Scientist: The target is centrosomal protein of 72 kDa, from Amniota.

Target sequence: ELRSLSIPGTYQEKITHLGHSLMHLTGLKSLDLSRNSLVSLEGIQFLAALESLNLYYNCISSLAEVFRLHTLPALVDVDLRLNPVGKAESDYRLFVVHLLPGLRRLDDRPVRASEREASRLCFAAEDSLDSTEGIPDARSLV

Starting nanobody: EVQLVESGGGLVQAGGSLRLSCVASGITLRGSWNAWYRQPPGNERDWVATIGGRRTLYADSVKGRFTVSRDNAKNTLYLQMNSLEPEDTATYYCWDYKKDIWGQGTLVTVSS

A model of the two together, with the target as the first chain:
Amino acid sequence: ELRSLSIPGTYQEKITHLGHSLMHLTGLKSLDLSRNSLVSLEGIQFLAALESLNLYYNCISSLAEVFRLHTLPALVDVDLRLNPVGKAESDYRLFVVHLLPGLRRLDDRPVRASEREASRLCFAAEDSLDSTEGIPDARSLV
Amino acid sequence: EVQLVESGGGLVQAGGSLRLSCVASGITLRGSWNAWYRQPPGNERDWVATIGGRRTLYADSVKGRFTVSRDNAKNTLYLQMNSLEPEDTATYYCWDYKKDIWGQGTLVTVSS
């Protein structure tokens, strides 16, 4: 049974979509898709055992695509460096930390307890219907 | 008792609009991620829209046509669906991340 798969992009061959190509790999624990041109994570939901996902240097540009990662209950290590979403979203890191409570590493760095607390406070302020500018600046923690 | 109850589904003509509601009891929606999913006949459940984390997020297939919102005082999640297409025909489910619970679903049928 395959537990690890590495398909990094090459100069001449880049993956843009997963589709259903991975749907049978339900025991896969580690997936390297670095240096591809992925614009969507649709199809990732089939990898229910996945613990480590490398998306370094891809084309993920929205938190809507990152949200799809919540379907992966075993996920503890994600690399999204050099994806447009990191520059496009002001609180990107705290968003991911909030979305994935079991995550231990993000973007090749440990998720620290202080970041988990900052993410909790950031989103608690949002949900109080508070219109203040007092939401913690999550970007200062990265 | 914790539950989510969807309502507002029905038969609507293509191009029409519909508003779905999901009332929560026994849990508080504020501070959680709440989402709408849909299951077309004979198909798997697909993500539609999410509110939480200071964001509203949409699947590409509904972006610009659907709007998710939440009224924390009424503990109710909404989905406003405009410009409906036959492909939007599905049972729509409300979901809460914090408790990982689902509603019973409400059927939306879009006729051409």

Colleague: All structures and outcomes here come from structure prediction, and no binding has been measured.

Scientist: The first trial is p.Trp33Phe, numbering sequentially along the chain. The binder's Trp33, in CDR1, packs on the target's Phe95, His98 and Leu99. What does a smaller ring do?

Colleague: It scores about the same, so the start remains the working design. The pose shifts, and Phe33 keeps those partners while adding Phe67 and Phe123, but binder Tyr37 loses its hydrogen bond to target His70. Either ring seems to suit this largely hydrophobic patch.

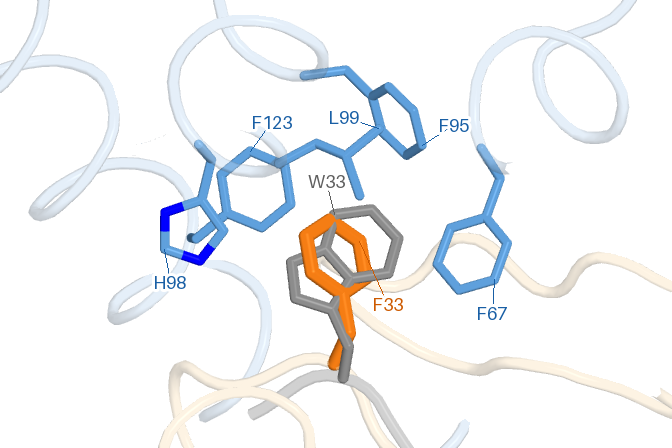
p.Trp33Phe beside target Phe67, Phe95, His98, Leu99 and Phe123, with the old side chain gray, the new one orange and target residues blue. Only one of the repeated predictions is pictured each time, with dashes for its possible hydrogen bonds; the discussion ignores those that don't recur across predictions.

Scientist: What about p.Arg30Ile/p.Gly31Asp/p.Leu57Met? In CDR1, Arg30 rests against target Asp127, and the Gly31 backbone hydrogen-bonds to it. Leu57, in CDR2, lies on target Leu63, Ala64 and Phe67.

Colleague: Predicted affinity is far lower, and no reliable pose emerges. Asp31 might repel Asp127, but the three mutations can't be separated.

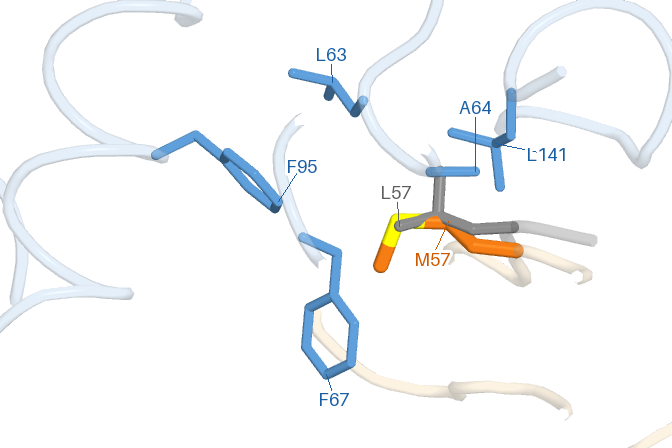
p.Leu57Met near target Leu63, Ala64, Phe67 and Phe95.

Scientist: Next is p.Gly31Tyr/p.Ser32Gly/p.Leu57Met. Gly31 and Leu57 have those same partners, and Ser32 only grazes target Asp127.

Colleague: This scores far below the working design, again without a trustworthy pose. It shares Met57 and the loss of Gly31 with the previous trial, so either could contribute.

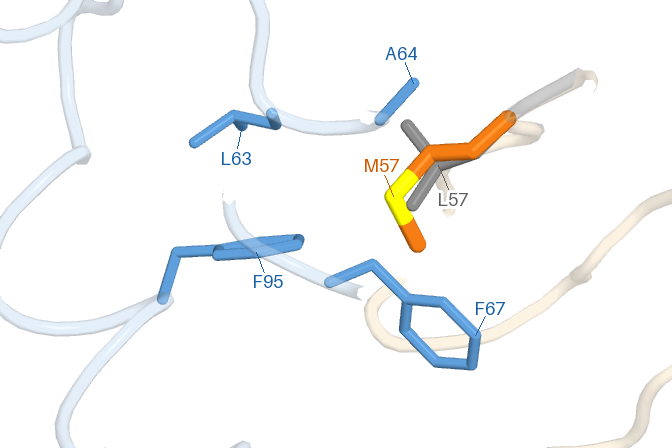
p.Leu57Met overlaid on the earlier pose, with target Leu63, Ala64, Phe67 and Phe95.

Scientist: And p.Thr50Tyr/p.Gly53Asn/p.Leu57Val, all in CDR2? Thr50 joins Leu57 against target Phe67, while Gly53 brushes Phe123 and Glu126.

Colleague: It is expected to be a much weaker binder, and its placement is uncertain. Tyrosine may crowd Phe67, or valine may be too short to fill leucine's space.

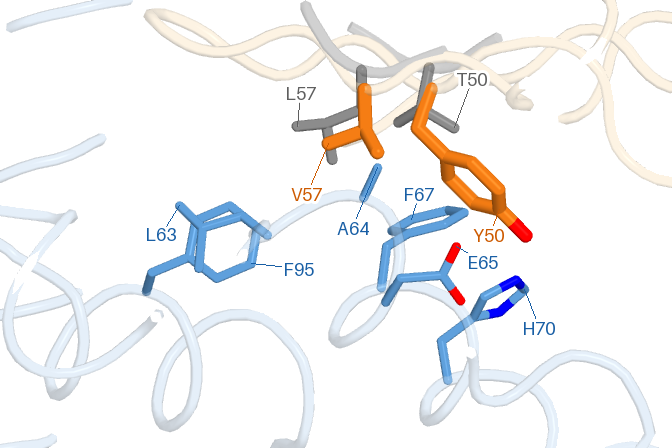
p.Thr50Tyr and p.Leu57Val overlaid on the earlier pose, near target Leu63, Ala64, Phe67 and His70.

Scientist: Gly52, also in CDR2, has no consistent contact with the target. How does p.Gly52Tyr fare?

Colleague: Predicted affinity increases, and this becomes the working design. Tyr52 packs on target Phe95 and Phe123. The pose shifts, bringing binder Trp33 against Phe123 and giving Arg55 a salt bridge to Glu126, though Arg55 leaves Leu63. A large side chain probably fills space that glycine leaves empty.

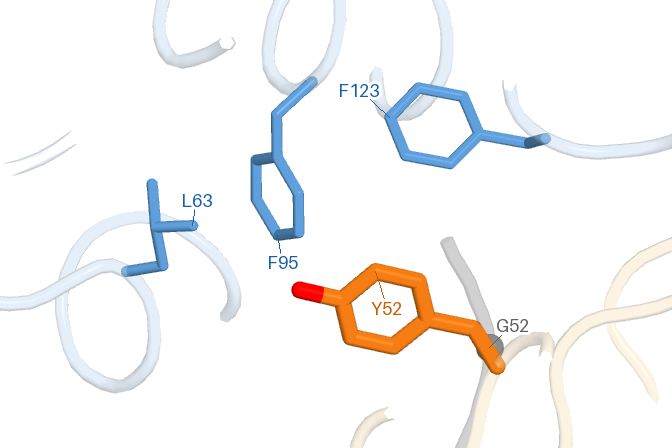
p.Gly52Tyr with target Leu63, Phe95 and Phe123.

Scientist: Then comes p.Arg30Phe/p.Gly31Leu/p.Tyr97Arg. Arg30 now just skims target Asp127 and Asp130, Gly31 still bonds to Asp127, and Tyr97, in CDR3, hydrogen-bonds to the backbone of target His98.

Colleague: The combination is computed to be strongly unfavorable. Arg97 bonds to the backbone of His98 and Leu99, but Phe30 finds no lasting partner and Leu31 lacks the bond to Asp127. That points tentatively to CDR1 as the source of the cost.

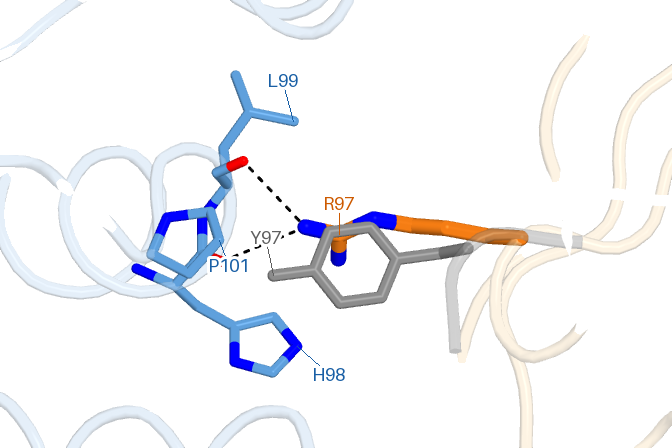
p.Tyr97Arg beside target His98, Leu99 and Pro101.

Scientist: What does p.Leu57Ile do alone? Leu57 now touches target Leu63, Ala64, Phe67 and Phe95.

Colleague: Predicted affinity decreases, so leucine stays. Ile57 keeps Ala64 and Phe67 but loses Leu63 and Phe95. The two residues are equally large and similarly hydrophobic, so shape is the likely cause: isoleucine branches closer to the backbone and spreads differently across the patch.

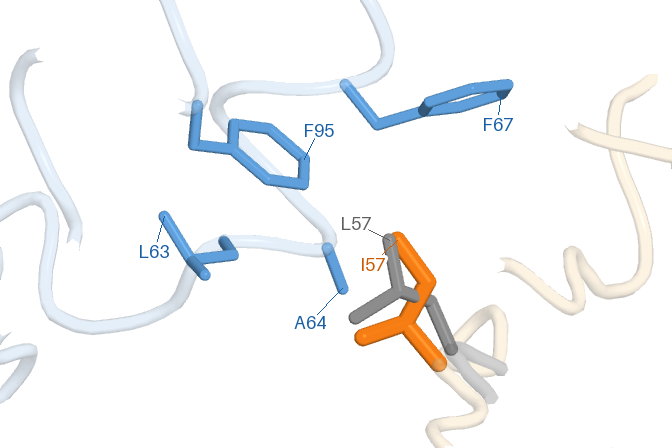
p.Leu57Ile among target Leu63, Ala64, Phe67 and Phe95.

Scientist: How about p.Trp33Phe with Tyr52 present? Trp33 here covers target Phe67, Phe95, His98, Leu99 and Phe123.

Colleague: Predicted affinity is essentially unchanged, and Trp33 is kept. In a shifted pose, Phe33 holds all of those except Phe123, while binder Arg30 regains its packing on Asp127. The changes may offset each other.

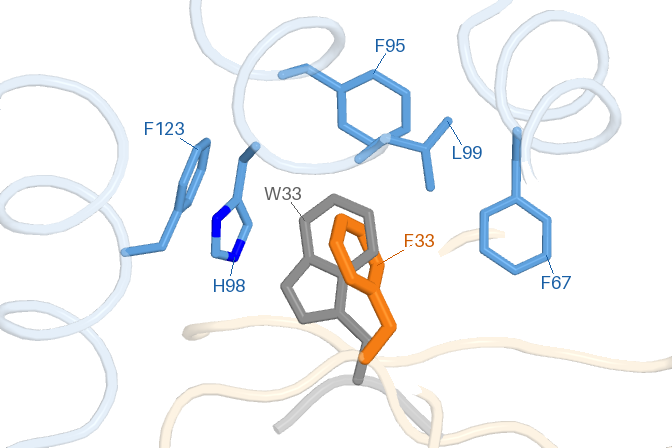
p.Trp33Phe with target Phe67, Phe95, His98, Leu99 and Phe123.

Scientist: Take p.Trp33Val/p.Arg54His/p.Arg55Lys. Trp33 covers that same patch. In CDR2, Arg54 lightly touches target Glu126 and Leu129, and Arg55 forms salt bridges with Asp91 and Glu126.

Colleague: It scores far below the working design, with no dependable pose. Valine may be too small to replace a ring, and lysine may not bridge the acids as arginine does. Neither idea is tested separately.

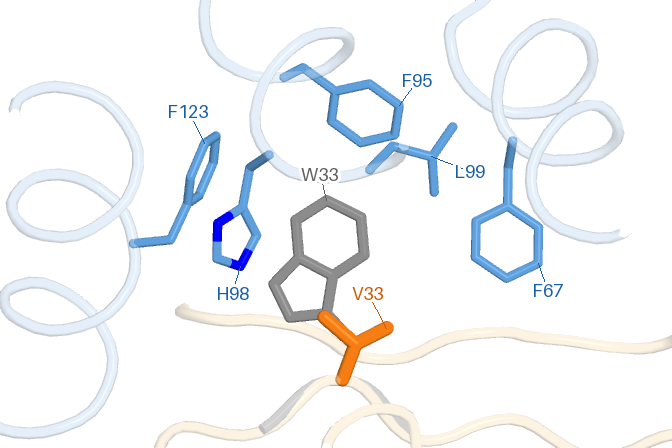
p.Trp33Val overlaid on the earlier pose, with target Phe67, Phe95, His98, Leu99 and Phe123.

Scientist: And p.Tyr97Lys? Tyr97 has its hydrogen bond to the backbone of target His98.

Colleague: This is expected to be a stronger binder, and it is carried forward. Lys97 bonds to the backbone of Leu99 instead. Binder Tyr52 gives up Phe95, but now packs on His98 and hydrogen-bonds to it and to the Phe123 backbone. Tyr97 also reaches Leu99 in some models, so that bond alone doesn't explain the gain. The new Tyr52 contacts may contribute.

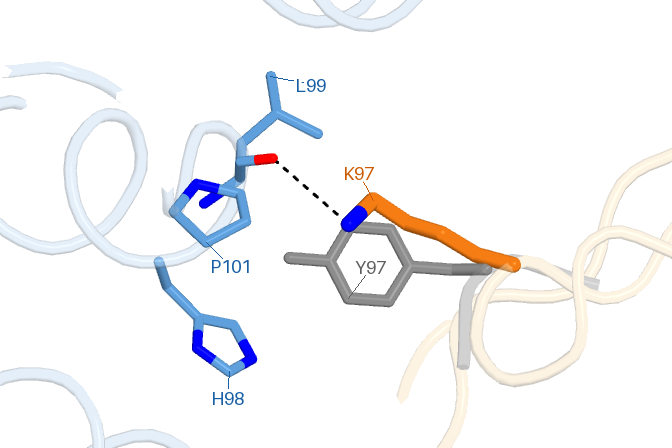
p.Tyr97Lys near target His98, Leu99 and Pro101.

Scientist: With Lys97 in place, Trp33 sits on target Phe67, Phe95, His98 and Leu99. What happens with p.Trp33Phe?

Colleague: It scores level with the working design, which keeps tryptophan. Phe33 has the same partners, while binder Tyr52 trades His98 for Phe95. Similar results in three backgrounds suggest that tryptophan's extra bulk and ring nitrogen add little.

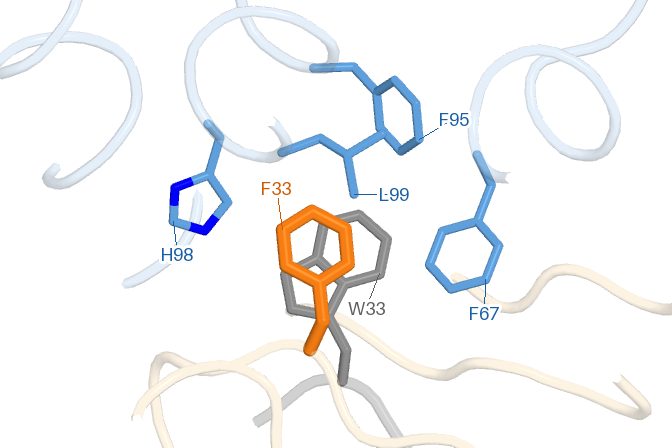
p.Trp33Phe against target Phe67, Phe95, His98 and Leu99.

Scientist: Now p.Arg30Met/p.Trp33Arg/p.Gly53Tyr. Arg30 has a salt bridge to target Asp127 and a hydrogen bond to Ser131. Trp33 is on its usual patch, and Gly53 grazes Glu126, Asp127 and Asp130.

Colleague: Predicted affinity decreases sharply, and the model can't place the binder with confidence. Putting a charge among hydrophobic residues at position 33 is a plausible cause, though the other mutations may matter too.

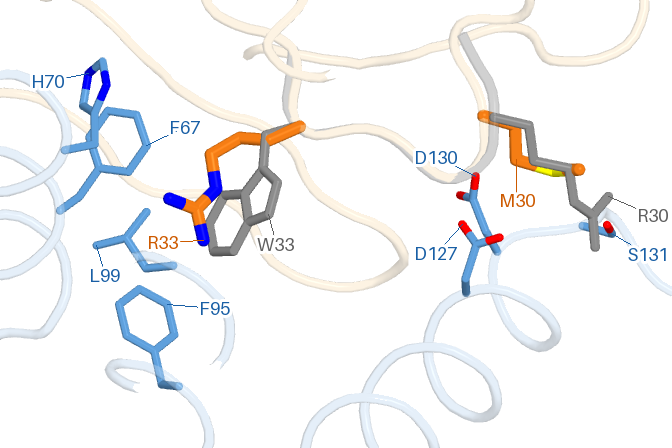
p.Trp33Arg and p.Arg30Met overlaid on the earlier pose, with target Phe67, Phe95, Leu99, Asp127 and Ser131.

Scientist: What about p.Arg30Ile/p.Ser32Asn/p.Tyr52Arg? Arg30 has those same bonds, Ser32 has no regular partner, and Tyr52 packs and hydrogen-bonds at target His98 and Phe123.

Colleague: Predicted affinity is higher, and all three mutations enter the working design. Arg52 still bonds to His98 and packs on Phe123, and it adds a salt bridge to Asp127, which binder Gly31 and Arg70 let go. Ile30 settles on Asp130 and Ser131, Asn32 stays unengaged, and framework Asn72 bonds to the Asp130 backbone. Arginine plausibly suits a spot where rings border an acid, but the credit belongs to the set.

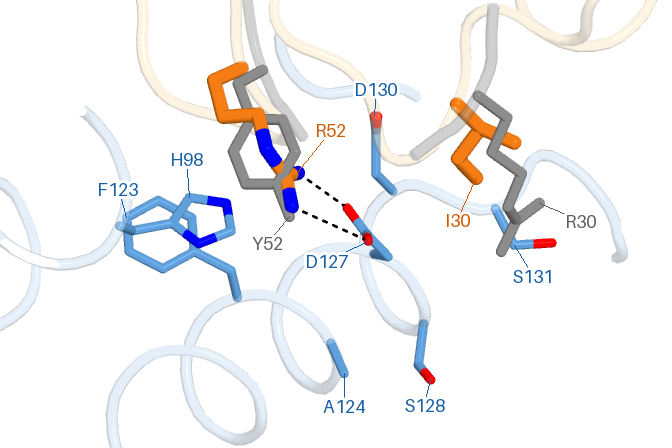
p.Tyr52Arg and p.Arg30Ile with target His98, Phe123, Asp127, Asp130 and Ser131.

Scientist: Next is p.Ile30Arg/p.Arg52Gly/p.Lys97Phe. Ile30 and Arg52 have the contacts you just gave, and Lys97 lies against target Leu99 and bonds to its backbone.

Colleague: That is computed to be highly unfavorable. The pose moves, Arg30 packs on Asp127, and Gly52 holds nothing steadily. Phe97 rests on His98 and Leu99 without the hydrogen bond, and binder Arg70 loses a salt bridge to Asp130. Several lost polar contacts could share the blame.

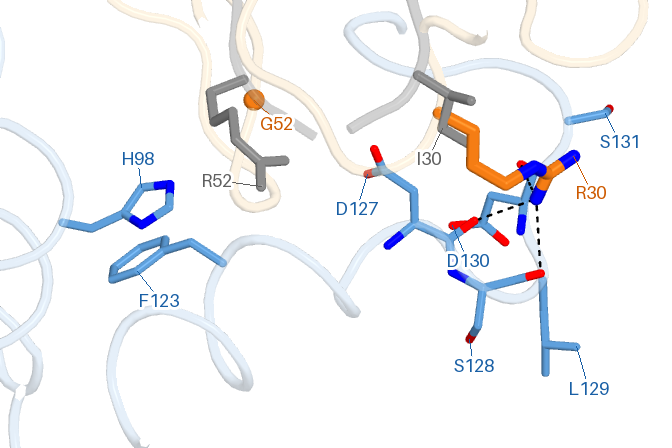
p.Ile30Arg and p.Arg52Gly near target His98, Phe123, Asp127, Asp130 and Ser131.

Scientist: And p.Ile30Arg/p.Arg52Gly/p.Arg54Thr? Ile30 and Arg52 start from the same contacts, and Arg54 only brushes target Glu126 and Leu129.

Colleague: Predicted affinity is much lower. In an altered pose, Thr54 packs on Phe123, but Arg30 hardly reaches Asp130 and Gly52 merely grazes Phe95. Binder Arg55 loses Phe123 and Glu126. Lys97 is intact here, which casts suspicion on the changes at 30 and 52.

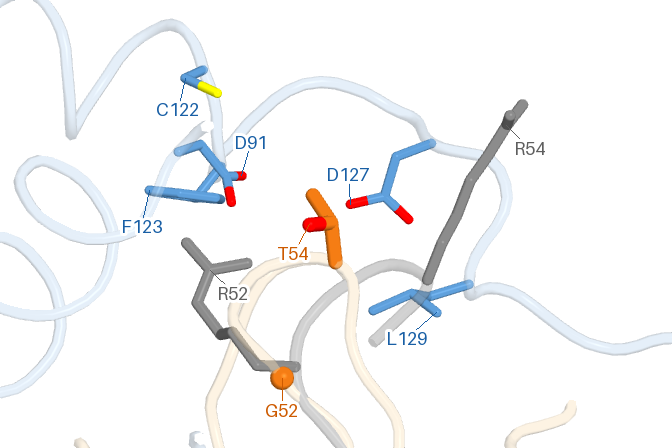
p.Arg54Thr and p.Arg52Gly, with the old binder overlaid on the new pose, near target Asp91, Cys122, Phe123, Asp127 and Leu129.

Scientist: What does p.Trp33Glu do? Trp33 still packs on target Phe67, Phe95, His98 and Leu99.

Colleague: It is expected to be a far weaker binder, and no convincing pose appears. This mutation stands alone, so position 33 is responsible. Glutamate probably gives up the ring's packing and pays to bury a charge, which fits phenylalanine being tolerated.

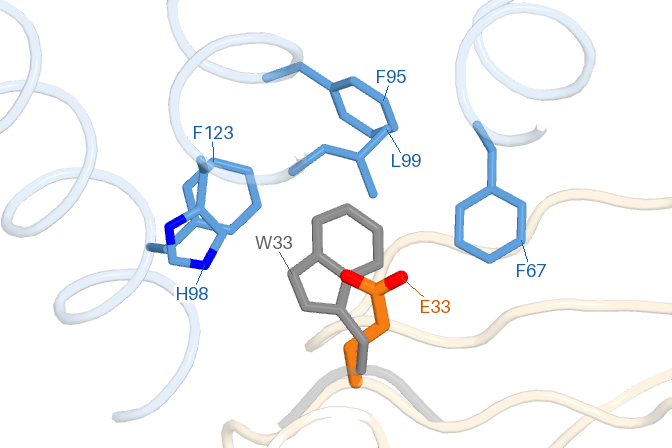
p.Trp33Glu overlaid on the earlier pose, with target Phe67, Phe95, His98, Leu99 and Phe123.

Scientist: And p.Arg52Gly by itself? Arg52 links target His98, Phe123 and Asp127.

Colleague: It scores far below the working design. Gly52 only skims Phe95, and the pose shifts. Binder Arg55 loses Phe123 and Glu126, and Asn72 loses a bond to Asp130, although Arg54 moves onto Phe123 and Gly31 regains Asp127. Arg52 seems to steady its neighbors as well as make its own contacts. Its removal could explain much of the drop in both combinations containing Gly52.

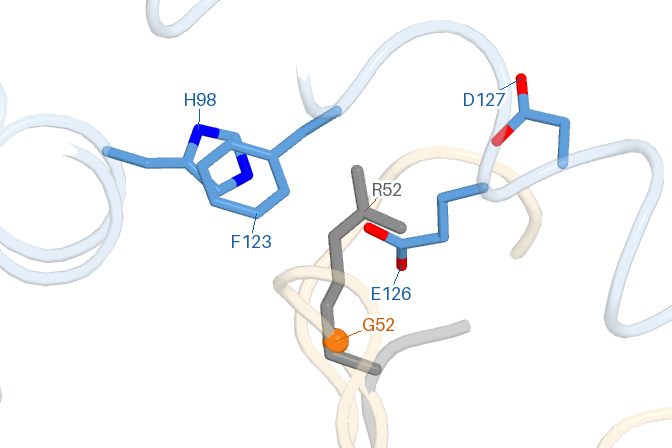
p.Arg52Gly beside target His98, Phe123, Glu126 and Asp127.

Scientist: How does p.Ile30Arg/p.Trp33Phe/p.Leu57Ile compare? Ile30 lies on target Asp130 and Ser131, Trp33 on its usual patch, and Leu57 on Leu63, Ala64, Phe67 and Phe95.

Colleague: Predicted affinity decreases steeply, so the working design stands. The pose shifts, with Arg30 on Asp127, Phe33 exchanging Phe67 for Phe123, and Ile57 losing Phe95. Framework Glu44 and Trp47 also come away from target Phe46 and Arg68, respectively. Ile57 is unfavorable alone in an earlier background, so it is a suspect, but each mutation's share is unknown.

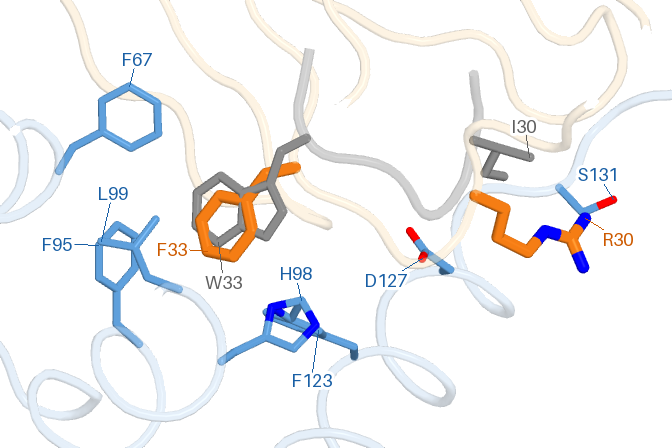
p.Trp33Phe and p.Ile30Arg with target Phe67, Phe95, His98, Leu99, Phe123, Asp127 and Ser131.

Scientist: Which design is best overall?

Colleague: The one carrying p.Arg30Ile/p.Ser32Asn/p.Gly52Arg/p.Tyr97Lys relative to the start. It scores far above the starting nanobody, and its interface is modelled with confidence.

Final sequence: EVQLVESGGGLVQAGGSLRLSCVASGITLIGNWNAWYRQPPGNERDWVATIRGRRTLYADSVKGRFTVSRDNAKNTLYLQMNSLEPEDTATYYCWDKKKDIWGQGTLVTVSS

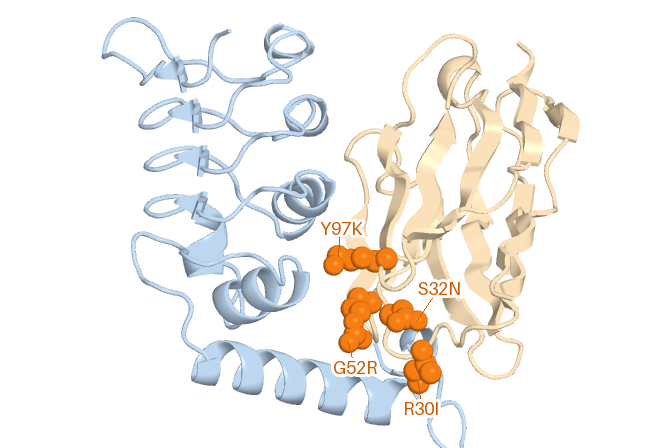
The whole final complex, with the target pale blue, the binder pale orange and the side chains that differ from the start as orange spheres.

Scientist: So what does this target want from a binder?

Colleague: The predictions favor hydrophobic packing on its helices, edged with polar contacts. Binder position 33 needs an aromatic ring, tryptophan or phenylalanine, over target Phe67, Phe95, His98 and Leu99. Beside it, leucine is preferred at 57 for Leu63, Ala64, Phe67 and Phe95. Position 52 favors a large side chain that can both pack and hydrogen-bond, and arginine there reaches His98, Phe123 and Asp127. Lysine is favored over tyrosine at 97, next to Leu99.

Other contacts in the final model aren't tested individually. Binder Arg55 pairs with target Asp91 and Glu126, while Ile30, Arg70 and Asn72 gather at Asp130. Trp47 and Thr50 lie on Phe67, and Tyr37 and Trp95 meet His70.

The predictions argue against glutamate at 33, glycine at 52 and isoleucine at 57. They also suggest caution over valine or arginine at 33 and over replacing Gly31 or Gly53, although those changes appear only in combinations.